# Side-chain swaps in a nanobody against a Pseudomonadota toxin

The target was a toxin from Pseudomonadota, possibly a single domain of it.

Target sequence: MSSFKLTVAAEEDLIRIYTEGVIAFGPEQASRYHQMLFQAFGFLADNPRAATVRPELTKDIRIHPTGTHIVLYTVRKQDILILRIRHQHEDWLDHD

Starting nanobody, numbered sequentially along the chain: EVQLVESGGGLVQAGGSLRLSCVASGISIKNSLLAWYRQPPGNERDWVATIYRGDPDYADSVKGRFTVSRDNAKNTLYLQMNSLEPEDTATYYCWDDKKDIWGQGTLVTVSS

Backbone model:
Amino acid sequence: MSSFKLTVAAEEDLIRIYTEGVIAFGPEQASRYHQMLFQAFGFLADNPRAATVRPELTKDIRIHPTGTHIVLYTVRKQDILILRIRHQHEDWLDHD
Amino acid sequence: EVQLVESGGGLVQAGGSLRLSCVASGISIKNSLLAWYRQPPGNERDWVATIYRGDPDYADSVKGRFTVSRDNAKNTLYLQMNSLEPEDTATYYCWDDKKDIWGQGTLVTVSS
Repeated sequence: MSSFKLTVAAEEDLIRIYTEGVIAFGPEQASRYHQMLFQAFGFLADNPRAATVRPELTKDIRIHPTGTHIVLYTVRKQDILILRIRHQHEDWLDHD
Repeated sequence: EVQLVESGGGLVQAGGSLRLSCVASGISIKNSLLAWYRQPPGNERDWVATIYRGDPDYADSVKGRFTVSRDNAKNTLYLQMNSLEPEDTATYYCWDDKKDIWGQGTLVTVSS
């Protein structure tokens, strides 16, 4: 049976996505989106190498778009590890 | 230019220790999710460890033997490897999530 785990960073990403979703769309829509993300994690756990959107997989960090976000993950022997969940094409800046 | 540079690899006897460094330039590693991967000869890269802020996580095969840490002031990620086994032989790579970049790798060879 395939499973997934999340990094602390990915958990924080989920909390932020949910909170922003509640503000923008209300708790029911935010909850459905949250459930969709978890369904995507389950799909990736069952099909860790099946969906390739672009050749970024050559670096052993895999990218899967879902909704308006992308899921970054890595494949491990017994599961997958969800590293981050980013808004599509989000540019990360270091703003100390 | 954004760059990660690994160092500290070498030849070591089984049971020995090594400390790897990954120095970042052109980007601050503060608040990054940082990772170590390794690529055994003829195999794909395998996840070894992550660290986010002060929260490390490890592959089962290295837990208790390896310690990941970071020094934000030196912009450096470390991997302390103890009780090394021949199965730890690999090229070790660091990765930073902010720019999705890898270092060039440093080779660790553990002889029996």

Every judgment of binding here rests on a predicted interface score, so structures and outcomes alike were computed, not measured.

## L to S at position 33, D to S at position 97

The binder's L33, in CDR1, rested against target strand residues L83 and R84. D97, in CDR3, formed salt bridges with the target's R84 and R86 and a backbone hydrogen bond to R86. With both replaced by serine, the mutant was far inferior by the score. No reliable pose emerged, perhaps because a hydrophobic contact and a charge pairing were removed together.

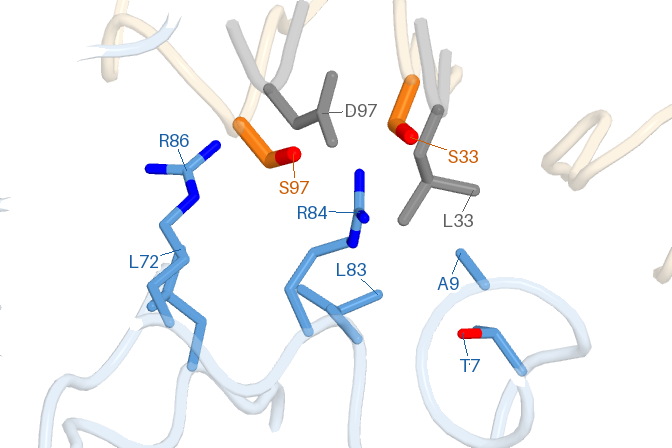
Serines 33 and 97 overlaid on the earlier pose near target L83, R84 and R86, with old side chains gray, new ones orange and target residues blue. The close-ups each come from a single predicted structure, whose polar contacts are dashed; a bond that most other predictions lack is treated as absent in the text.

## L to S at position 33

This swap changed only the leucine touching target L83 and R84. By the score it was far inferior to the baseline, still the starting design. The binder found no dependable placement even with D97 intact, suggesting that serine was too small or too polar for this patch.

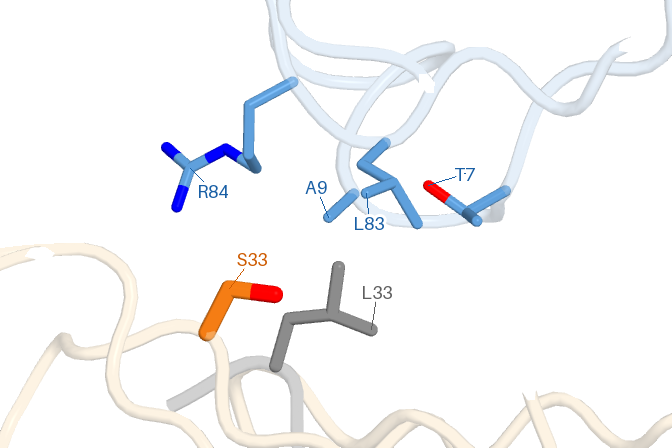
L to S at position 33, beside target A9, L83 and R84.

## L to D at position 33, Y to W at position 52

L33 was swapped along with Y52 of CDR2, which lay against target helix residues V8, A9 and E12 and hydrogen-bonded to E12. The result was far inferior by the score, with no trustworthy pose. A charge beside target L83 was plausibly costly, though tryptophan's bulk could also have contributed.

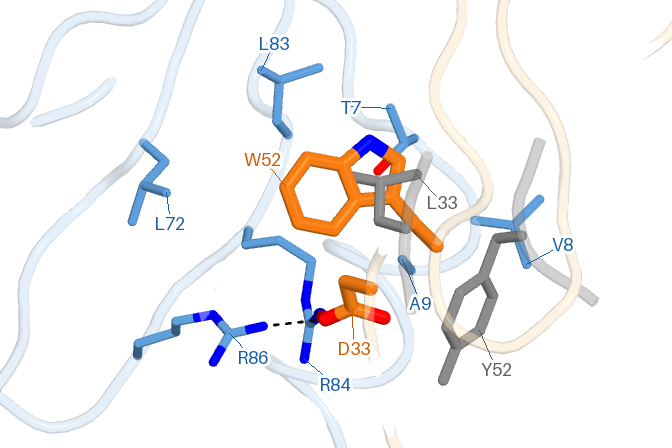
Aspartate 33 and tryptophan 52 near target V8, A9, L83 and R84.

## L to I at position 33, W to Y at position 95

Next to L33's contact with target L83 and R84, the CDR3 residue W95 covered target I61, L72 and L83. Conservative as both swaps were, the score rated the mutant far inferior, and its placement was uncertain. Isoleucine's different branching or tyrosine's smaller ring may have spoiled the hydrophobic fit.

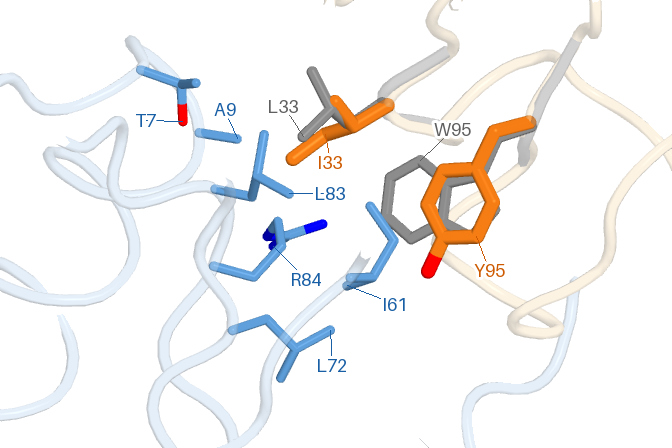
Isoleucine 33 and tyrosine 95 overlaid on the earlier pose near target I61, L72 and L83.

## D to L at position 55

D55, in CDR2, held a charged group against the target's V8. The leucine mutant was superior by the score and became the baseline.

Leucine kept the V8 contact and probably suited that nonpolar neighbor better. Elsewhere, binder D57 gained contact with target T7 and a hydrogen bond to V8's backbone, and W102 reached target D60. L33 lost touch with target L83, and Y52 lost its bond to E12.

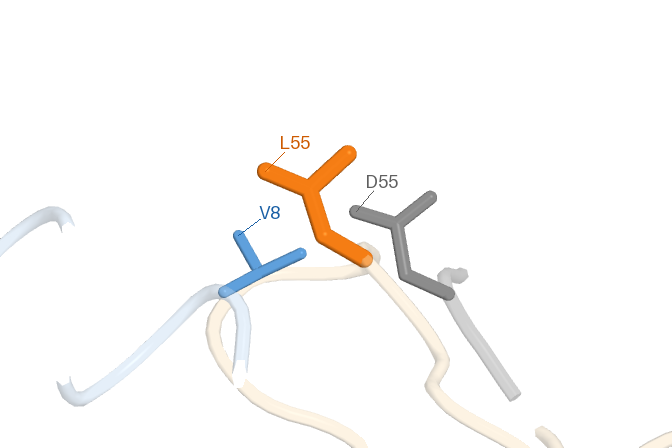
D to L at position 55, next to target V8.

## S to G at position 28

S28, in CDR1, had no lasting contact with the target. The score left this mutant about level with the baseline, so serine stayed. Glycine made no stable contact either, consistent with a position outside the interface.

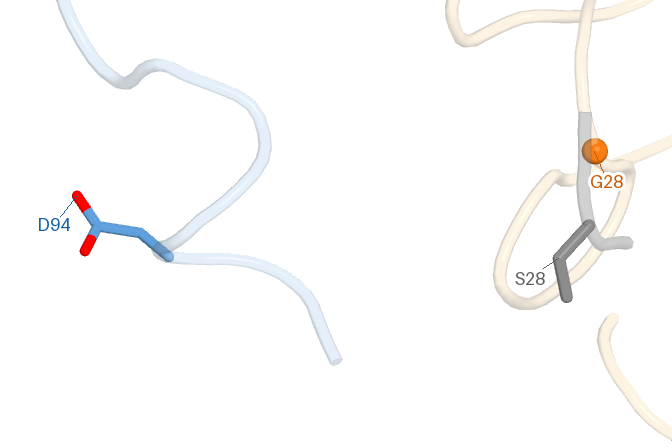
S to G at position 28, shown with target D94.

## S to H at position 28, D to Y at position 97

S28 stood clear of the target, while D97 paired with target R84 and R86. This mutant proved far inferior by the score and had no reliable pose. Losing the negative charge beside two arginines was the likelier cause, although histidine was not tested separately.

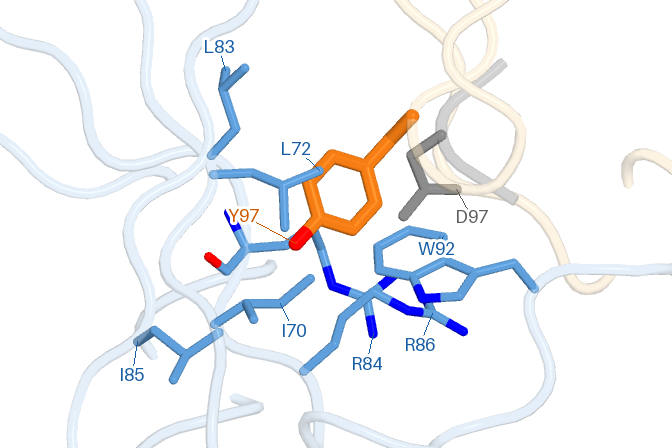
D to Y at position 97, overlaid on the earlier pose near target L72, R84 and R86.

## L to F at position 33, K to S at position 99

In the baseline, L33 touched target R84, and K99 of CDR3 only grazed target D94. The mutant came out superior by the score, and both swaps were carried forward.

The pose shifted, with F33 spanning target A9, L83 and R84 and S99 making no persistent contact. Binder K98 reached target W92, while R53 lost its salt bridge to target E12. The larger ring may have filled the space between helix and strand, but its effect was not isolated.

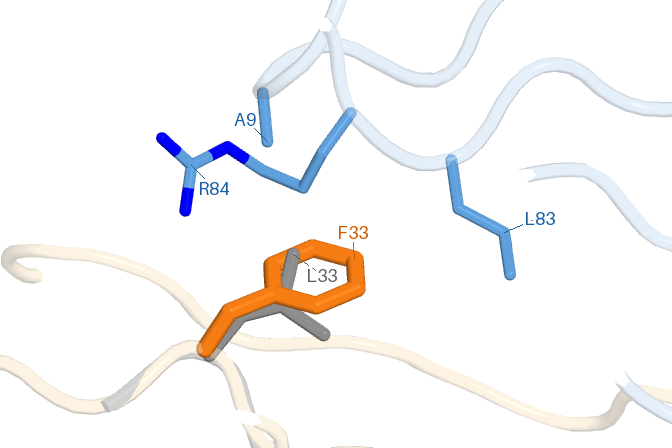
L to F at position 33 near target A9, L83 and R84, with the old binder overlaid on the new pose.

## D to F at position 57

D57, in CDR2, touched target T7 and V8 and hydrogen-bonded to the V8 backbone. Phenylalanine here was far inferior by the score, leaving no credible pose. Aspartate often accepts hydrogen bonds from exposed amides at the start of a helix, and a bulky nonpolar ring probably could not take over that role.

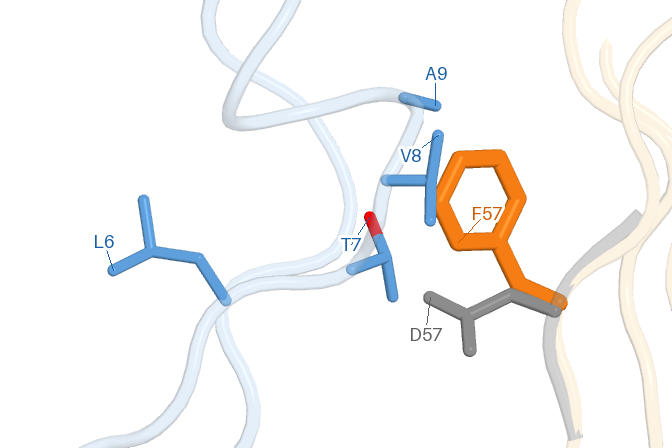
D to F at position 57, overlaid on the earlier pose near target T7, V8 and A9.

## D to W at position 100

D100, in CDR3, lay against target R54 and formed a salt bridge with it. The mutant roughly tied with the baseline by the score and was not kept.

W100 instead contacted target I63, I70, L72 and W92. Binder D97 regained its backbone bond to target R86, and K98 left W92. Hydrophobic packing seemed to offset the lost charge pair.

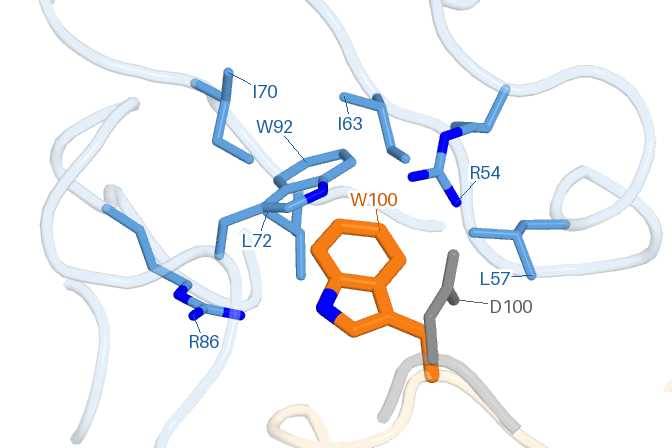
D to W at position 100, among target R54, I63, I70, L72 and W92.

## F to D at position 33, R to S at position 53

F33 covered target A9, L83 and R84, while R53 of CDR2 sat near the like charge of target R16. The score placed this mutant far below the baseline, and no dependable pose appeared. Any relief of repulsion was probably outweighed by losing the ring, in line with the earlier polar swaps at position 33.

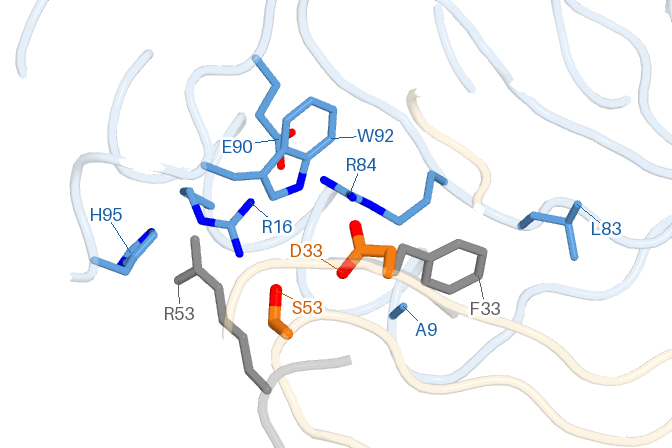
Aspartate 33 and serine 53 overlaid on the earlier pose near target A9, R16, L83 and R84.

## L to Y at position 55, D to E at position 57

L55 touched target V8, and D57 touched T7 and V8 while bonding to the latter's backbone. Together the swaps were far inferior by the score.

Both new residues nevertheless kept those contacts. Binder F33 gained target T7, R53 paired with E12, and D97 bonded to R86's backbone. Y52 lost contact with target R84, and D97 lost its R86 salt bridge. These mixed changes did not clearly explain so large a drop.

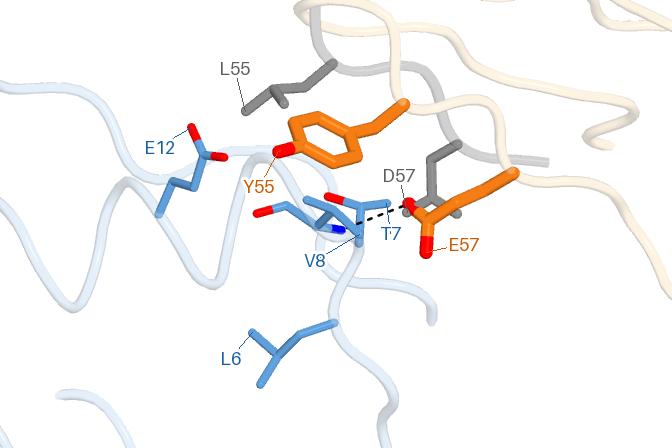
Tyrosine 55 and glutamate 57 near target T7, V8 and E12.

## T to L at position 50

T50, in CDR2, only brushed target T7 and L83. By the score, leucine was far inferior. It pressed against T7, while binder Y52 gained a hydrogen bond to target R84 and K98 lost contact with W92. Crowding was possible, but the contacts offered no clear cause.

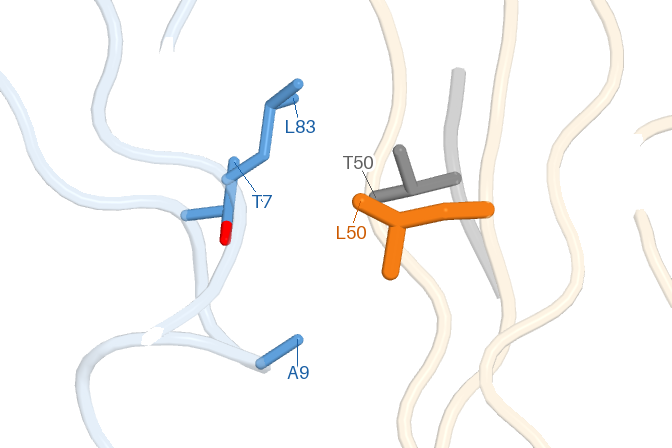
T to L at position 50, near target T7, A9 and L83.

## D to E at position 97, D to M at position 100

D97 formed salt bridges with target R84 and R86, and D100 with target R54. Superior by the score, this mutant became the baseline.

E97 kept both salt bridges and also lay against target L72 and R84, while M100 settled on target I63. A longer acid may have added packing without sacrificing charge, and methionine suited a nonpolar neighbor. Neither swap was tested alone.

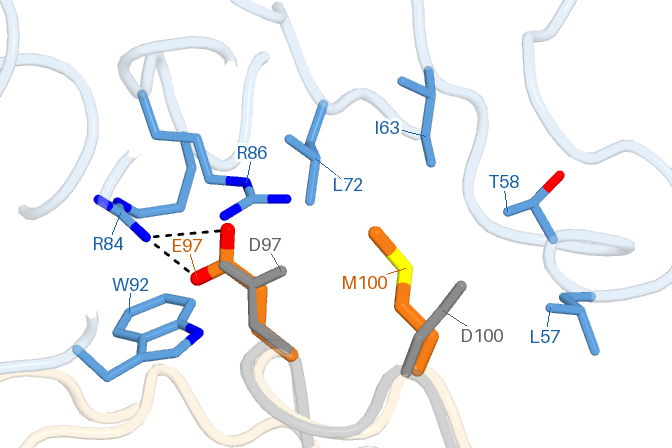
Glutamate 97 and methionine 100 near target I63, L72, R84 and R86.

## R to L at position 53, L to M at position 55

R53 remained close to the positive target R16, and L55 touched target V8 and E12. The score was essentially unchanged, and the baseline stood. L53 made no lasting contact, while M55 reproduced leucine's contacts. The apparent repulsion from R16 may therefore have cost little.

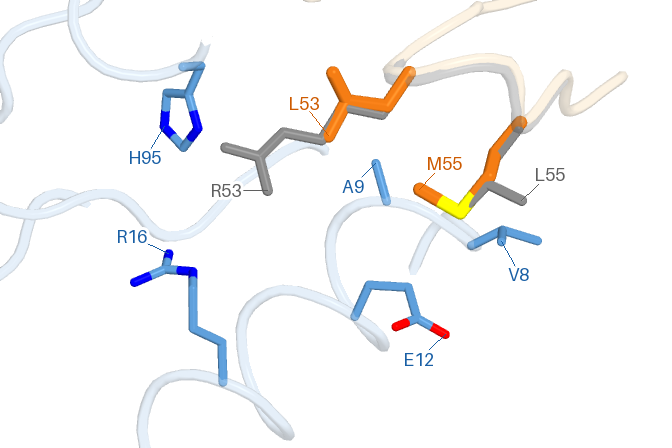
Leucine 53 and methionine 55 near target V8, E12 and R16.

## M to F at position 100

M100 rested on the target's I63. Phenylalanine was neither superior nor inferior by the score, so methionine stayed. F100 touched target I63 and L72, and framework residue E44 formed a salt bridge with target R49. As with tryptophan, broader contact here brought no clear predicted benefit.

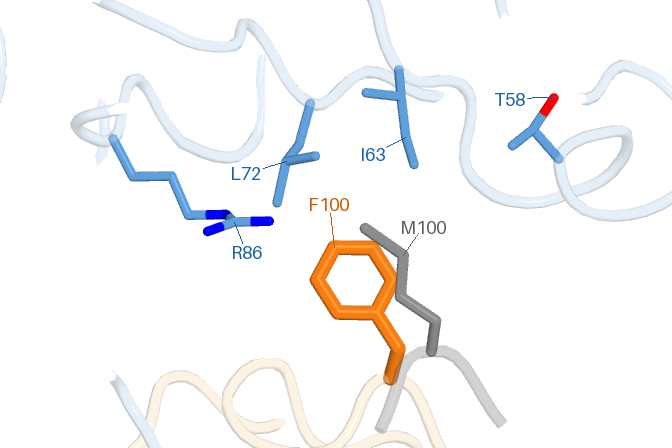
M to F at position 100, near target I63 and L72.

## D to H at position 57, K to Y at position 98

D57 held its contacts with target T7 and V8, including the backbone hydrogen bond, while K98 of CDR3 only skimmed target W92. The mutant was far inferior by the score, with no reliable placement. Given the earlier phenylalanine result, losing D57 was the stronger suspect, though Y98 could have contributed.

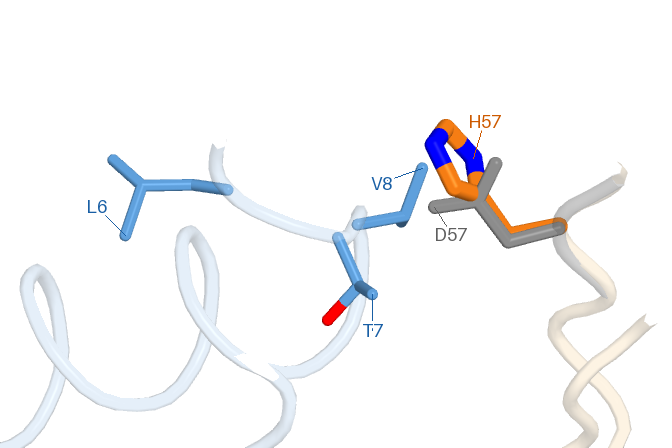
D to H at position 57, overlaid on the earlier pose near target L6, T7 and V8.

## Y to F at position 52, D to Y at position 57

Y52 touched target A9 and R84 and hydrogen-bonded to R84, while D57 contacted target T7 and V8 and bonded to V8's backbone. The score judged this mutant far inferior.

The binder adopted a different pose, with F52 against target E11, L14, I15, H34 and F38, and Y57 against E12 and I15. Removing two hydrogen-bonding anchors together may have undone the original arrangement.

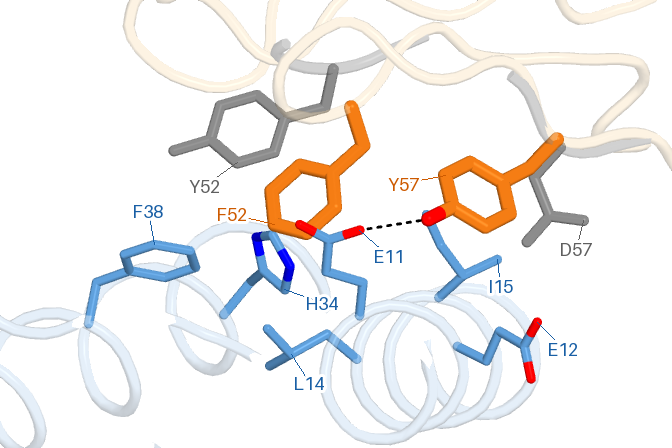
Phenylalanine 52 and tyrosine 57 near target E12, L14, I15 and F38, with the old binder overlaid on the new pose.

## The resulting design and the target's preferences

The best design carried five swaps: L to F at position 33, D to L at 55, D to E at 97, K to S at 99 and D to M at 100. It was far superior to the start by the score, with a confidently predicted interface.

Its sequence: EVQLVESGGGLVQAGGSLRLSCVASGISIKNSFLAWYRQPPGNERDWVATIYRGLPDYADSVKGRFTVSRDNAKNTLYLQMNSLEPEDTATYYCWDEKSMIWGQGTLVTVSS

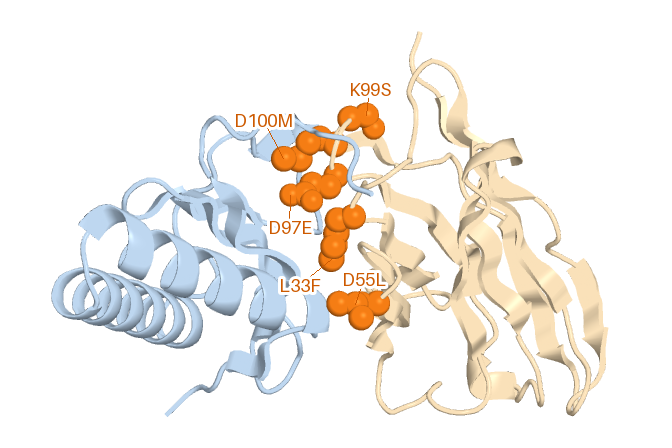
The whole final complex, with the target pale blue, the binder pale orange and side chains that differ from the start as orange spheres.

The predictions favored a large hydrophobic residue at binder position 33, against target A9, L83 and R84, and an acid at 97, facing R84 and R86. Along the target helix, they favored leucine or methionine at 55 against V8, and aspartate at 57 bonding to V8's backbone. Every mutant that replaced D57 was far inferior, even the one with glutamate.

Binder Y52, bonded to target R84, and W95, covering I61 and L72, looked worth preserving, although neither was changed alone. The framework also carried part of the modelled interface and was never varied: Y37 met target I61 and T74, R45 paired with D60, W47 touched L81, and W102 touched D60 and I61.

Position 100 accepted several hydrophobic side chains near target I63, and positions 28 and 53 appeared to contribute little. The predictions argued against small or charged residues at 33, rings at 57, leucine in place of T50, and giving up the negative charge at 97.